# An antibody Fv against a Frankiaceae response regulator receiver protein

A tyrosine at the end of a strand is the only aromatic residue in this site. Around it lie a hydrophobic patch, formed by strands and an alanine-rich helix, and a loop studded with aspartates and prolines. The target is a response regulator receiver protein from Frankiaceae, possibly one domain of a longer chain, and the binder is an antibody Fv. Nothing here has been measured: structures and effects on binding are all computed.

Target: MRAIGTRPYIPGRALIVDDNDMIRTLVSRLLSHDGHEVDAAASVEDALALPVADYHALIIDVRLGAERGTDLIERLRSQDPSMPARCLLLTGGIDDDLPPDVAVLYKPFTADDLSAAVRALGDVQPSGASPR

Starting Fv: VH: QVQLTESGPGLVAPSQSLSITCTVSGFLLLIYRVHWVRQPPGKGLEWLVVIASERKKYYNSALKSRLSISKDNSKSQVFLKMNSLQTDDTAMYYCARLATDAYWGQGTTLTVSS VL: DIELTQSPATLSVTPGDSVSLSCRASQSIKNRLHWYQQKSHESPRLLIKYASVLESGIPSRFSGSGSGTDFTLSINSVETEDFGMYFCQQLYTSPYTFGGGTKLEIK

Folding the sequences together gives this model.
């Protein structure tokens, strides 16, 4: 294994999907502080109304009221099988059916944990992305 | 680039314990799962265990009583322990990331012999 | 535990033949099935993910199909480098079990 210097992290567009106002606000603030352009959605349908292919990172709570964040993942996967690689699931519970191809961050997490997690996704470029 | 490397004792006597370390680079253990898989000589692949977090660990049902797994996210290391080794635990032991793409280590051979 | 049954255990073919390998799950796993190739003394190599998505760098003569319980790996016009072991793995629920394998060998 050859050691390589740290690549610069370049913030991009991020989407937070969470029906909890406090979590949505917290994550938006943390990611904006890191330099991301952050949009937010409170539901699966609100998220799908956005240009999801343009987001560098999609941070999705597993529980979205009556819906599940994994339902959003499956909708995204059906549109583009590369989309799950840009997703980060947030969970506070014991959800045994989480897809193994999606990164997961367990609550509680620190601000540093979230920043590192999203940075780890930041090496993935949106497929067919257009500059905005 | 994603890499995984296993490090283990090579030769161990029966009834003792195995400790194998998987060192990873190119991804964060905080958010990606690492699986352990073994392969006895000339046989198929046997999935052993995965750690998602300290609260979410999933085990091969037949081996659960002998397996433990932990990780150190800051050191990028996953630790596998197997107790009460027998000669039929002789195998190549792999760590692997089985997410969007599959990345496997080269494996480390464990021989259990008296 | 979800059992994966691969058939046949061995396929003997001549280069240029087209073949299909079967993997059958004991219950529905939707599309959460990966196919691997393993040559002697090597780590497994991912060929097909999620039943039908070809992994980057894998030749297009490989394809996968199926959903639910019945899955097929197809190799159109087998080449000499294709001989070896093939395993399926389900990634639907833990334990994330493997099939017993199919050996593809030269006739």
């Amino acid at each position: 294994m050859r050691a390589i210097g740290t690549r610069p992290y370049i913030p991009g567009r991020a989407l937070i999907v969470d029906d909890n106002d406090m979590i949505r606000t917290l994550v938006s603030r943390l990611l904006s502080h890191d330099g991301h352009e952050v949009d937010a959605a409170a539901s699966v349908e609100d998220a799908l109304a956005l240009p999801v292919a343009d987001y560098h990172a999609l941070i999705i709570d597993v529980r979205l009221g009556a819906e599940r964040g994994t339902d959003l993942i499956e909708r995204l996967r059906s549109q583009d099988p590369s989309m799950p690689a840009r997703c980060l699931l947030l969970t506070g519970g014991i959800d045994d059916d989480l897809p193994p191809d999606v990164a997961v961050l367990y609550k509680p997490f620190t601000a540093d944990d979230l920043s590192a997690a999203v940075r780890a996704l930041g090496d993935v470029q949106p497929s067919g992305a257009s500059p905005r | 680039q994603v890499q995984l490397t296993e490090s283990g004792p090579g030769l161990v006597a029966p009834s003792q314990s195995l400790s194998i370390t998987c060192t990873v680079s190119g991804f964060l253990l905080l958010i990606y799962r690492v699986h352990w898989v073994r392969q006895p000589p000339g046989k198929g692949l046997e999935w052993l265990v995965v750690i998602a977090s300290e609260r979410k660990k999933y085990y091969n049902s037949a081996l659960k009583s002998r397996l433990s797994i932990s990780k150190d996210n800051s050191k990028s290391q996953v630790f596998l322990k197997m107790n009460s080794l027998q000669t039929d635990d002789t195998a190549m032991y792999y760590c692997a990331r089985l997410a969007t793409d599959a990345y496997w280590g080269q494996g480390t051979t464990l021989t259990v012999s008296s | 535990d979800i059992e994966l049954t691969q058939s046949p255990a061995t396929l003997s073919v001549t280069p240029g033949d087209s073949v299909s390998l079967s993997c059958r799950a004991s219950q529905s796993i939707k599309n959460r099935l990966h196919w691997y190739q393993q040559k002697s003394h090597e780590s497994p190599r991912l060929l097909i993910k999620y039943a039908s998505v070809l992994e980057s760098g894998i030749p297009s003569r490989f394809s996968g199909s199926g959903s639910g319980t019945d899955f097929t790996l197809s190799i159109n016009s087998v080449e000499t480098e294709d001989f070896g072991m093939y395993f399926c793995q389900q990634l639907y629920t833990s334990p994330y079990t493997f099939g017993g394998g199919t050996k593809l060998e030269i006739k």

Numbering is sequential along each chain, with no antibody scheme applied. H: and L: mark the binder's heavy and light chains, and residues without a prefix belong to the target.

In the starting model, CDR-H1 covers the hydrophobic patch, CDR-H2 meets the tyrosine, Tyr106, and the light chain reaches Glu74, Arg77, Pro100 and Asp101. Each mutant is made from the baseline, the best design so far, and compared with it.

## H:Y58I

For binding to the target, H:Y58I is predicted to be harmful. H:Tyr58, in CDR-H2, hydrogen-bonds to Asp96, whereas isoleucine makes no lasting contact. Shorter and without a hydroxyl, it probably has neither the reach nor the polarity for this acidic loop. The baseline stands.

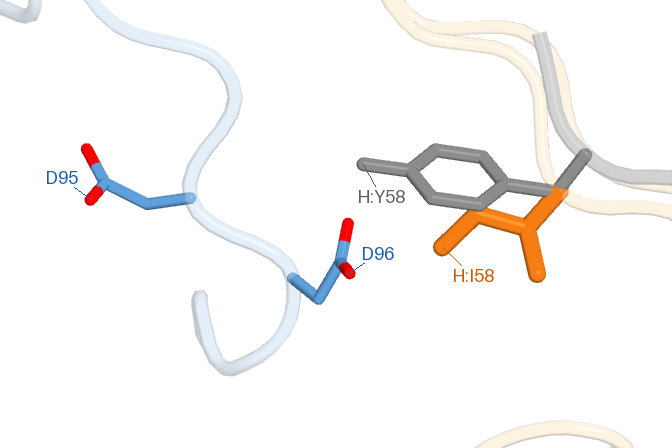
H:Y58I beside Asp95 and Asp96, with the old side chain gray, the new one orange and the target's residues blue. Dashes in these pictures mark polar contacts in a single prediction; some don't hold up in repeat predictions, and the text doesn't count them.

## H:L28N + H:A52V

Carrying H:L28N + H:A52V, the Fv is expected to bind far more weakly than the baseline. H:Leu28 in CDR-H1 normally lies on Ala116 and Ala120 of the helix, and H:Ala52 in CDR-H2 sits against Tyr106. The mutant has no reliable placement on the target. A polar amide may suit the alanines poorly, and valine may crowd the tyrosine, but the two effects cannot be separated. Both changes are dropped.

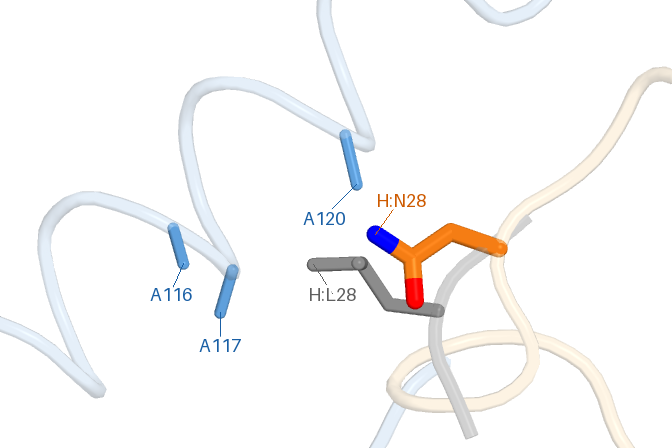
H:L28N with Ala116, Ala117 and Ala120.

## H:A99G

Owing to H:A99G, the modelled complex strengthens. H:Ala99 in CDR-H3 packs against Asp101, which glycine only grazes. The neighbouring H:Thr100 leaves Ala85 and gains a hydrogen bond to Asp101, while L:Arg32 no longer sits near the like charge of Arg77. Removing the methyl group plausibly lets the loop offer the carboxylate a polar partner. This mutant becomes the baseline.

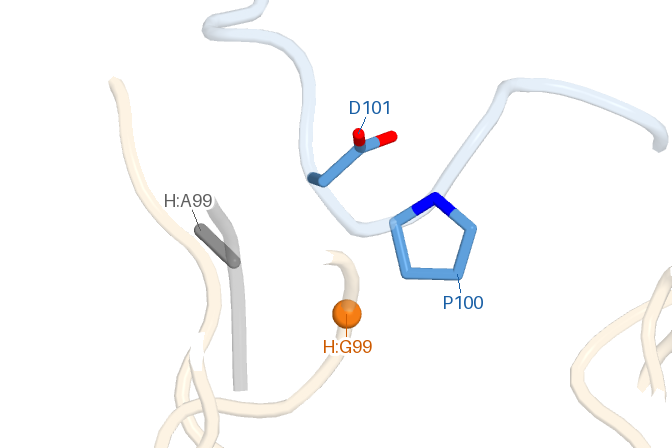
H:A99G with Pro100 and Asp101.

## H:G26F + L:L91M

For binding, H:G26F + L:L91M is predicted to be very harmful. Position 26 of CDR-H1 has no stable contact as either residue, and position 91 of CDR-L3 rests on Pro100 as either. The contacts therefore do not explain the loss. The loop may need glycine's backbone freedom, but neither change is tested alone, and neither is kept.

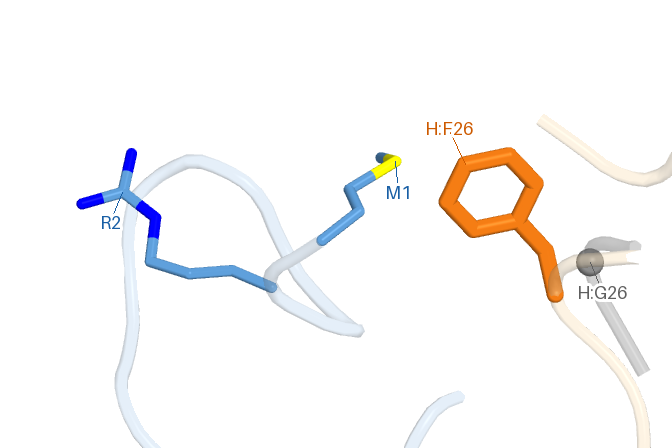
H:G26F with Met1 and Arg2.

## H:Y32L

Carrying H:Y32L, the Fv is a weaker binder in the model. Leucine keeps the contact that H:Tyr32 of CDR-H1 makes with Ala103, but the Fv shifts and L:Arg32 comes close to Arg77 again. The tyrosine may help set the docking geometry in a way that a smaller aliphatic group cannot. It stays in the baseline.

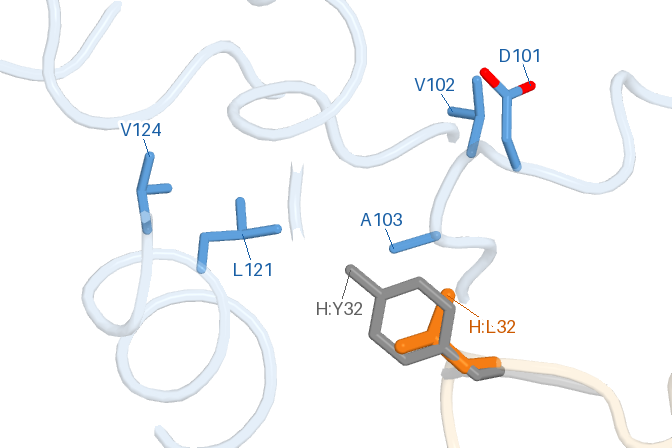
H:Y32L among Asp101, Val102, Ala103, Leu121 and Val124.

## L:N31D

Owing to L:N31D, the complex is predicted to strengthen. Neither asparagine nor aspartate at this CDR-L1 position holds a contact with the target, so the gain has no direct explanation. The new negative charge might act indirectly, for example by offsetting the adjacent L:Arg32. The change is carried forward.

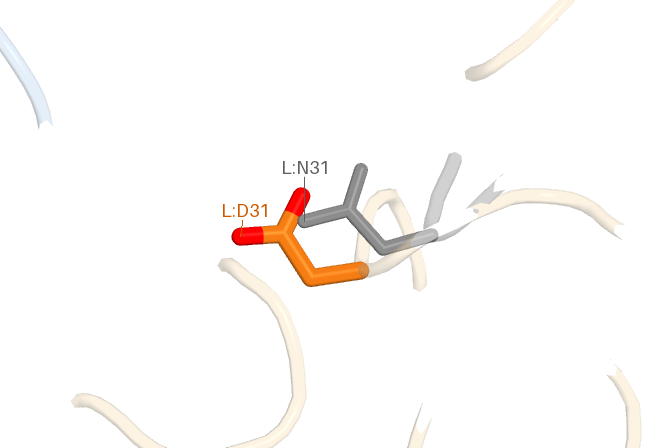
L:N31D, with no target residue close enough to be drawn.

## H:I31L + H:G99S

For target binding, H:I31L + H:G99S is computed to be severely harmful. H:Ile31 is the most extensively packed residue of CDR-H1: it touches Leu88, Ala103, Val104, Leu105 and Ala117, and its backbone hydrogen-bonds to that of Val104. H:Gly99 only skims Asp101. The mutant yields no dependable docking. Leucine's different branching may fit the patch badly, or serine may undo the benefit of glycine. The baseline is retained.

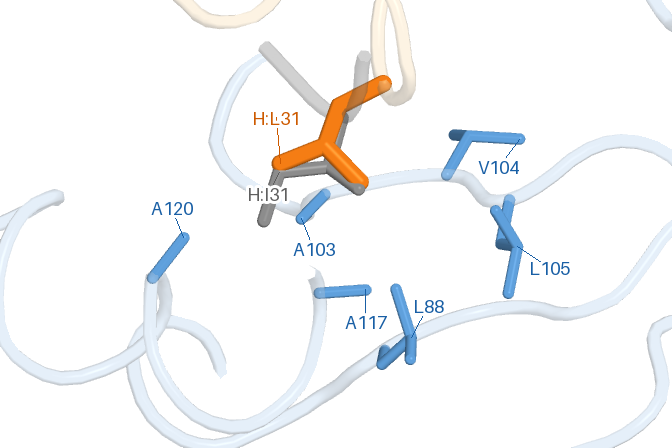
H:I31L with Leu88, Ala103, Val104, Leu105, Ala117 and Ala120.

## L:S52T

Carrying L:S52T, the Fv is expected to bind about as well as the baseline. This CDR-L2 position stays clear of the target as serine or threonine, so the extra methyl group apparently has nothing to engage. Serine remains.

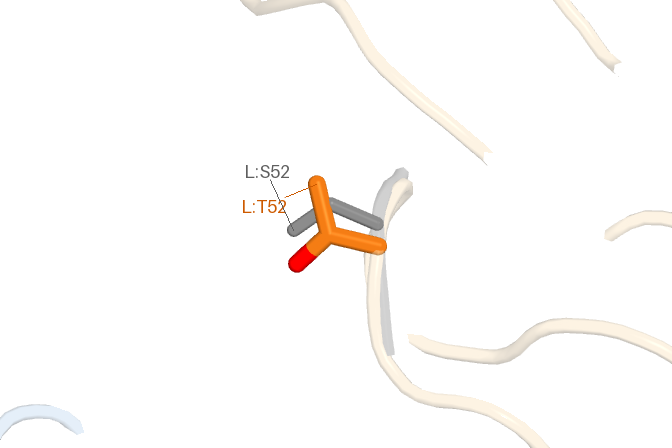
L:S52T, with no target residue near enough to appear.

## H:R97E + L:Y96T

Owing to H:R97E + L:Y96T, the computed complex strengthens. H:Arg97 in CDR-H3 brushes Asp123 and L:Tyr96 in CDR-L3 packs against Pro100, while neither replacement keeps a contact. The Fv settles differently: L:Arg32 now packs against Arg77 and L:Leu91 against Asp101, as L:Tyr50 releases Arg77 and H:Arg33 loses its packing on Pro100. The benefit may come from this repositioning, though it cannot be assigned to either change. Both enter the baseline.

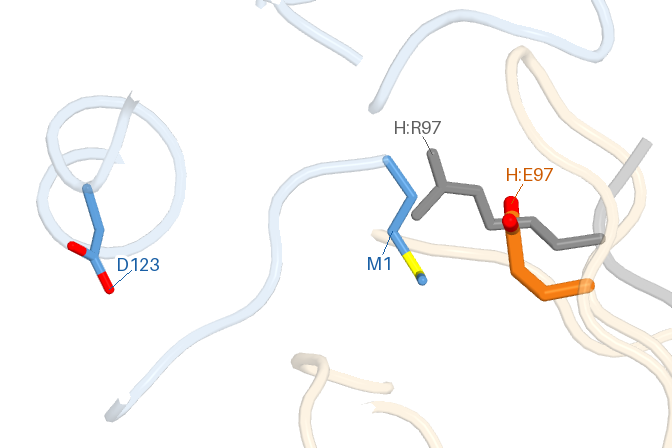
H:R97E with Met1 and Asp123.

## H:Y32L + H:Y103V

For binding, H:Y32L + H:Y103V is predicted to be highly damaging. In the baseline H:Tyr32 rests on Ala103, and H:Tyr103 at the end of CDR-H3 has no regular target contact. The mutant cannot be placed with confidence. H:Y32L alone cost less on an earlier baseline, which hints that H:Tyr103 supports the Fv's own structure, although the different backgrounds leave this uncertain. Both tyrosines stay.

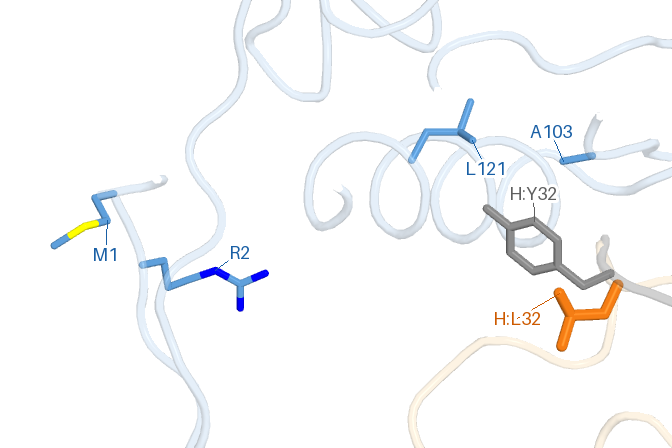
H:Y32L with Met1, Arg2, Ala103 and Leu121.

## H:Y32F + H:T100Y

Carrying H:Y32F + H:T100Y, the Fv is expected to bind more weakly. Phenylalanine keeps Ala103 and adds Pro131 and Arg132 in the target's C-terminal tail. H:Tyr100 grazes Asp101, as the threonine does in this baseline, and also Gly128 and Ser130. The Fv shifts, H:Val2 and H:Phe27 meet Arg132, and L:Leu91 loses Asp101. Contacts with a probably flexible tail seem a poor exchange for the previous fit. The pair is discarded.

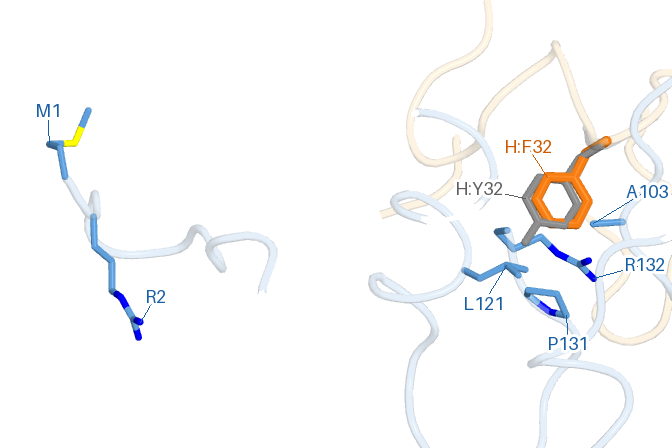
H:Y32F with Ala103, Leu121, Pro131 and Arg132.

## H:L28Y + L:T93I

Owing to H:L28Y + L:T93I, the modelled complex weakens. Tyrosine preserves the packing of H:Leu28 on Ala116 and Ala120 and extends to Ile4. In CDR-L3, isoleucine gives up the hydrogen bond from L:Thr93 to Asp97 and only brushes Asp97 and Pro100. L:Leu91 also loses Asp101. Replacing a hydroxyl with hydrocarbon beside an aspartate is a plausible cost, but the larger ring may contribute too. The baseline holds.

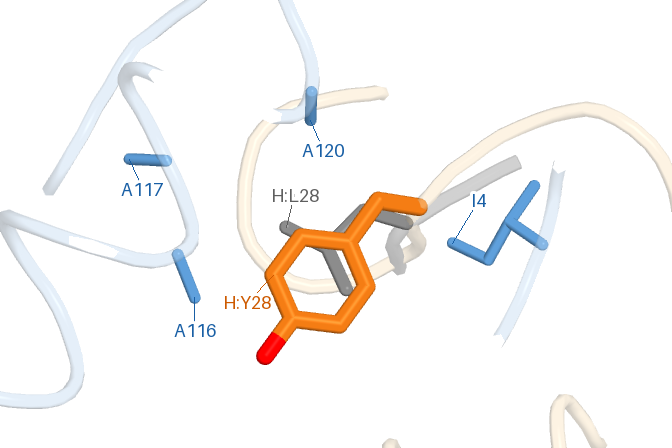
H:L28Y with Ile4, Ala116, Ala117 and Ala120.

## H:I31Q + H:Y32E

For binding to the target, H:I31Q + H:Y32E is predicted to be very harmful. The changes replace the isoleucine at the centre of the hydrophobic patch and the tyrosine on Ala103, and no credible bound arrangement emerges. Burying an amide and a carboxylate here would likely cost their hydration with little in return. Neither is kept.

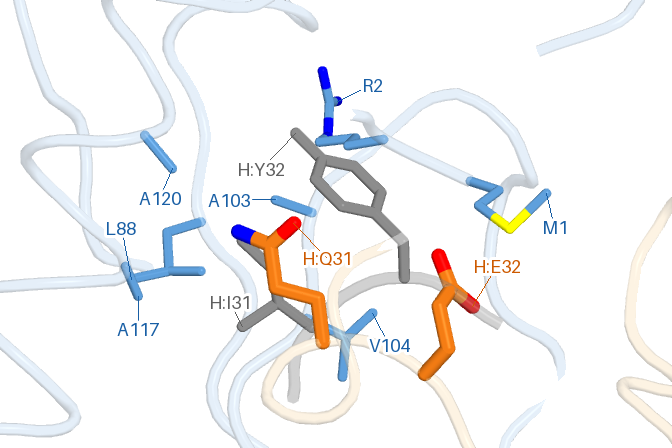
H:I31Q + H:Y32E with Leu88, Ala103, Val104, Ala117 and Ala120.

## H:L30K + L:Y50L

Carrying H:L30K + L:Y50L, the Fv is computed to be a much weaker binder. Lysine keeps the contacts of H:Leu30 with Leu105 and Asp113 and adds a salt bridge to the latter. In CDR-L2, however, leucine loses the hydrogen bond from L:Tyr50 to Asp101. The Fv shifts, and L:Leu91 leaves both Pro100 and Asp101. The light chain's loosened hold is a likely cause, though lysine beside Leu105 may also be costly. The baseline is unchanged.

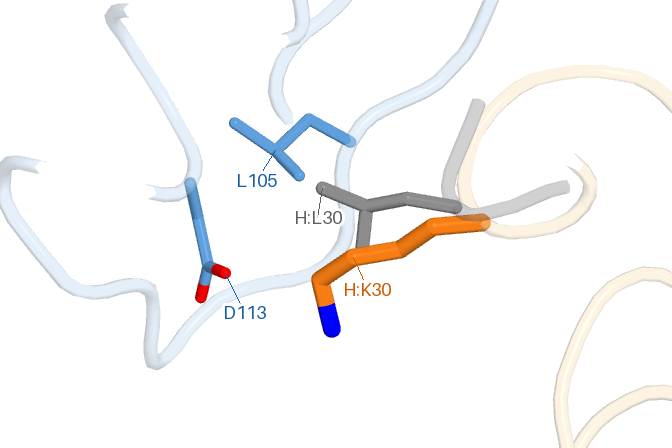
H:L30K with Leu105 and Asp113.

## H:F27L + L:P95K

Owing to H:F27L + L:P95K, the complex is predicted to strengthen. H:Phe27 has no persistent contact, whereas leucine packs against Val124 and so extends the nonpolar face of CDR-H1. Position 95 of CDR-L3 stays off the target as proline or lysine.

As the Fv shifts, H:Lys56 gains a hydrogen bond to the Asp95 backbone and H:Tyr58 packs against Asp97. H:Arg33 trades its hydrogen bond to the Pro100 backbone for packing on that residue, which L:Leu91 leaves. The new leucine contact may help, as may a reshaped CDR-L3 or an added positive charge opposite an acidic target. Both changes are carried forward.

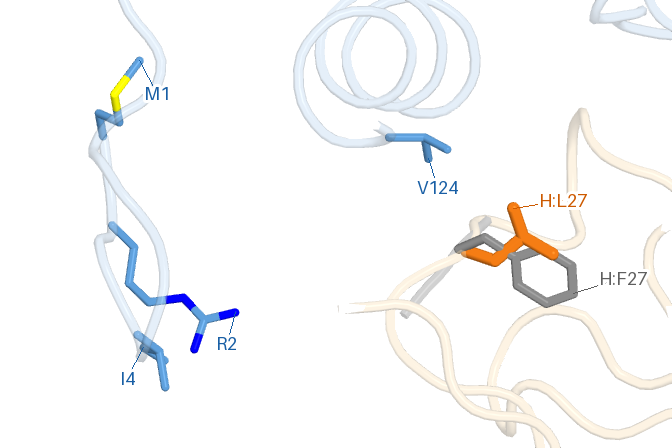
H:F27L with Met1, Arg2, Ile4 and Val124.

## H:S53G + L:S52N

For binding, H:S53G + L:S52N is predicted to be of little consequence. Glycine retains only a trace of the contact between H:Ser53 and Tyr106, and H:Ala52 loses that ring too. H:Arg33 regains its hydrogen bond to the Pro100 backbone, perhaps in compensation. L:Asn52, like the serine, stays off the target. The baseline is kept.

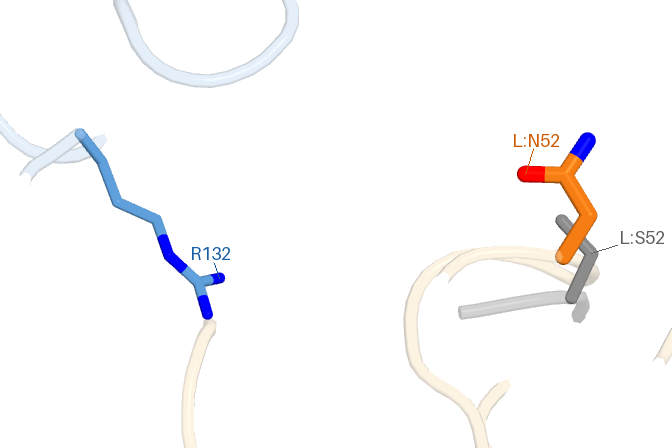
L:S52N with Arg132.

## The best design

The best design carries H:F27L + H:R97E + H:A99G + L:N31D + L:P95K + L:Y96T. It is predicted to bind far better than the starting Fv, and its interface is modelled with confidence.

Final Fv: VH: QVQLTESGPGLVAPSQSLSITCTVSGLLLLIYRVHWVRQPPGKGLEWLVVIASERKKYYNSALKSRLSISKDNSKSQVFLKMNSLQTDDTAMYYCAELGTDAYWGQGTTLTVSS VL: DIELTQSPATLSVTPGDSVSLSCRASQSIKDRLHWYQQKSHESPRLLIKYASVLESGIPSRFSGSGSGTDFTLSINSVETEDFGMYFCQQLYTSKTTFGGGTKLEIK

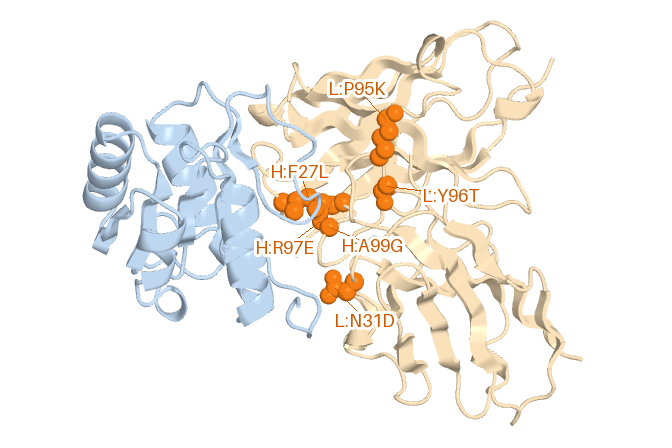
The whole final complex, with the target pale blue, the binder pale orange and the side chains that differ from the start as orange spheres.

## What this target wants

The predictions favor a nonpolar CDR-H1 on the strand and helix. H:Ile31 occupies the centre and pairs its backbone with Val104. Around it, H:Leu28 covers Ala116 and Ala120, H:Leu30 covers Leu105, H:Leu27 meets Val124, and H:Tyr32 spans Ala103 and Val124. Every mutant altering H:Leu28, H:Leu30, H:Ile31 or H:Tyr32 fares worse, although only H:Y32L is tested alone.

Along the acidic loop, the models favor hydroxyl and basic side chains. L:Tyr50 hydrogen-bonds to Asp101, L:Ser94 to Asp97, H:Lys56 to the Asp95 backbone, and H:Arg33 to the backbones of Pro99 and Val102. H:Tyr58, now packed against Asp97, is preferred to isoleucine. At the edge of the site, L:Arg32 forms a salt bridge with Glu74 despite the nearby Arg77.

Glycine is favored at H:99 and aspartate at L:31. The small H:Ala52 and H:Ser53 lie against Tyr106, though that packing appears negotiable, and L:52 accepts each small polar residue tried.

The predictions argue against polar or charged groups on the hydrophobic patch, and against aliphatic replacements for hydroxyls that face aspartates. They also give no reason to add bulk merely to reach the target's termini, since the mutants that gain those contacts are expected to bind more weakly.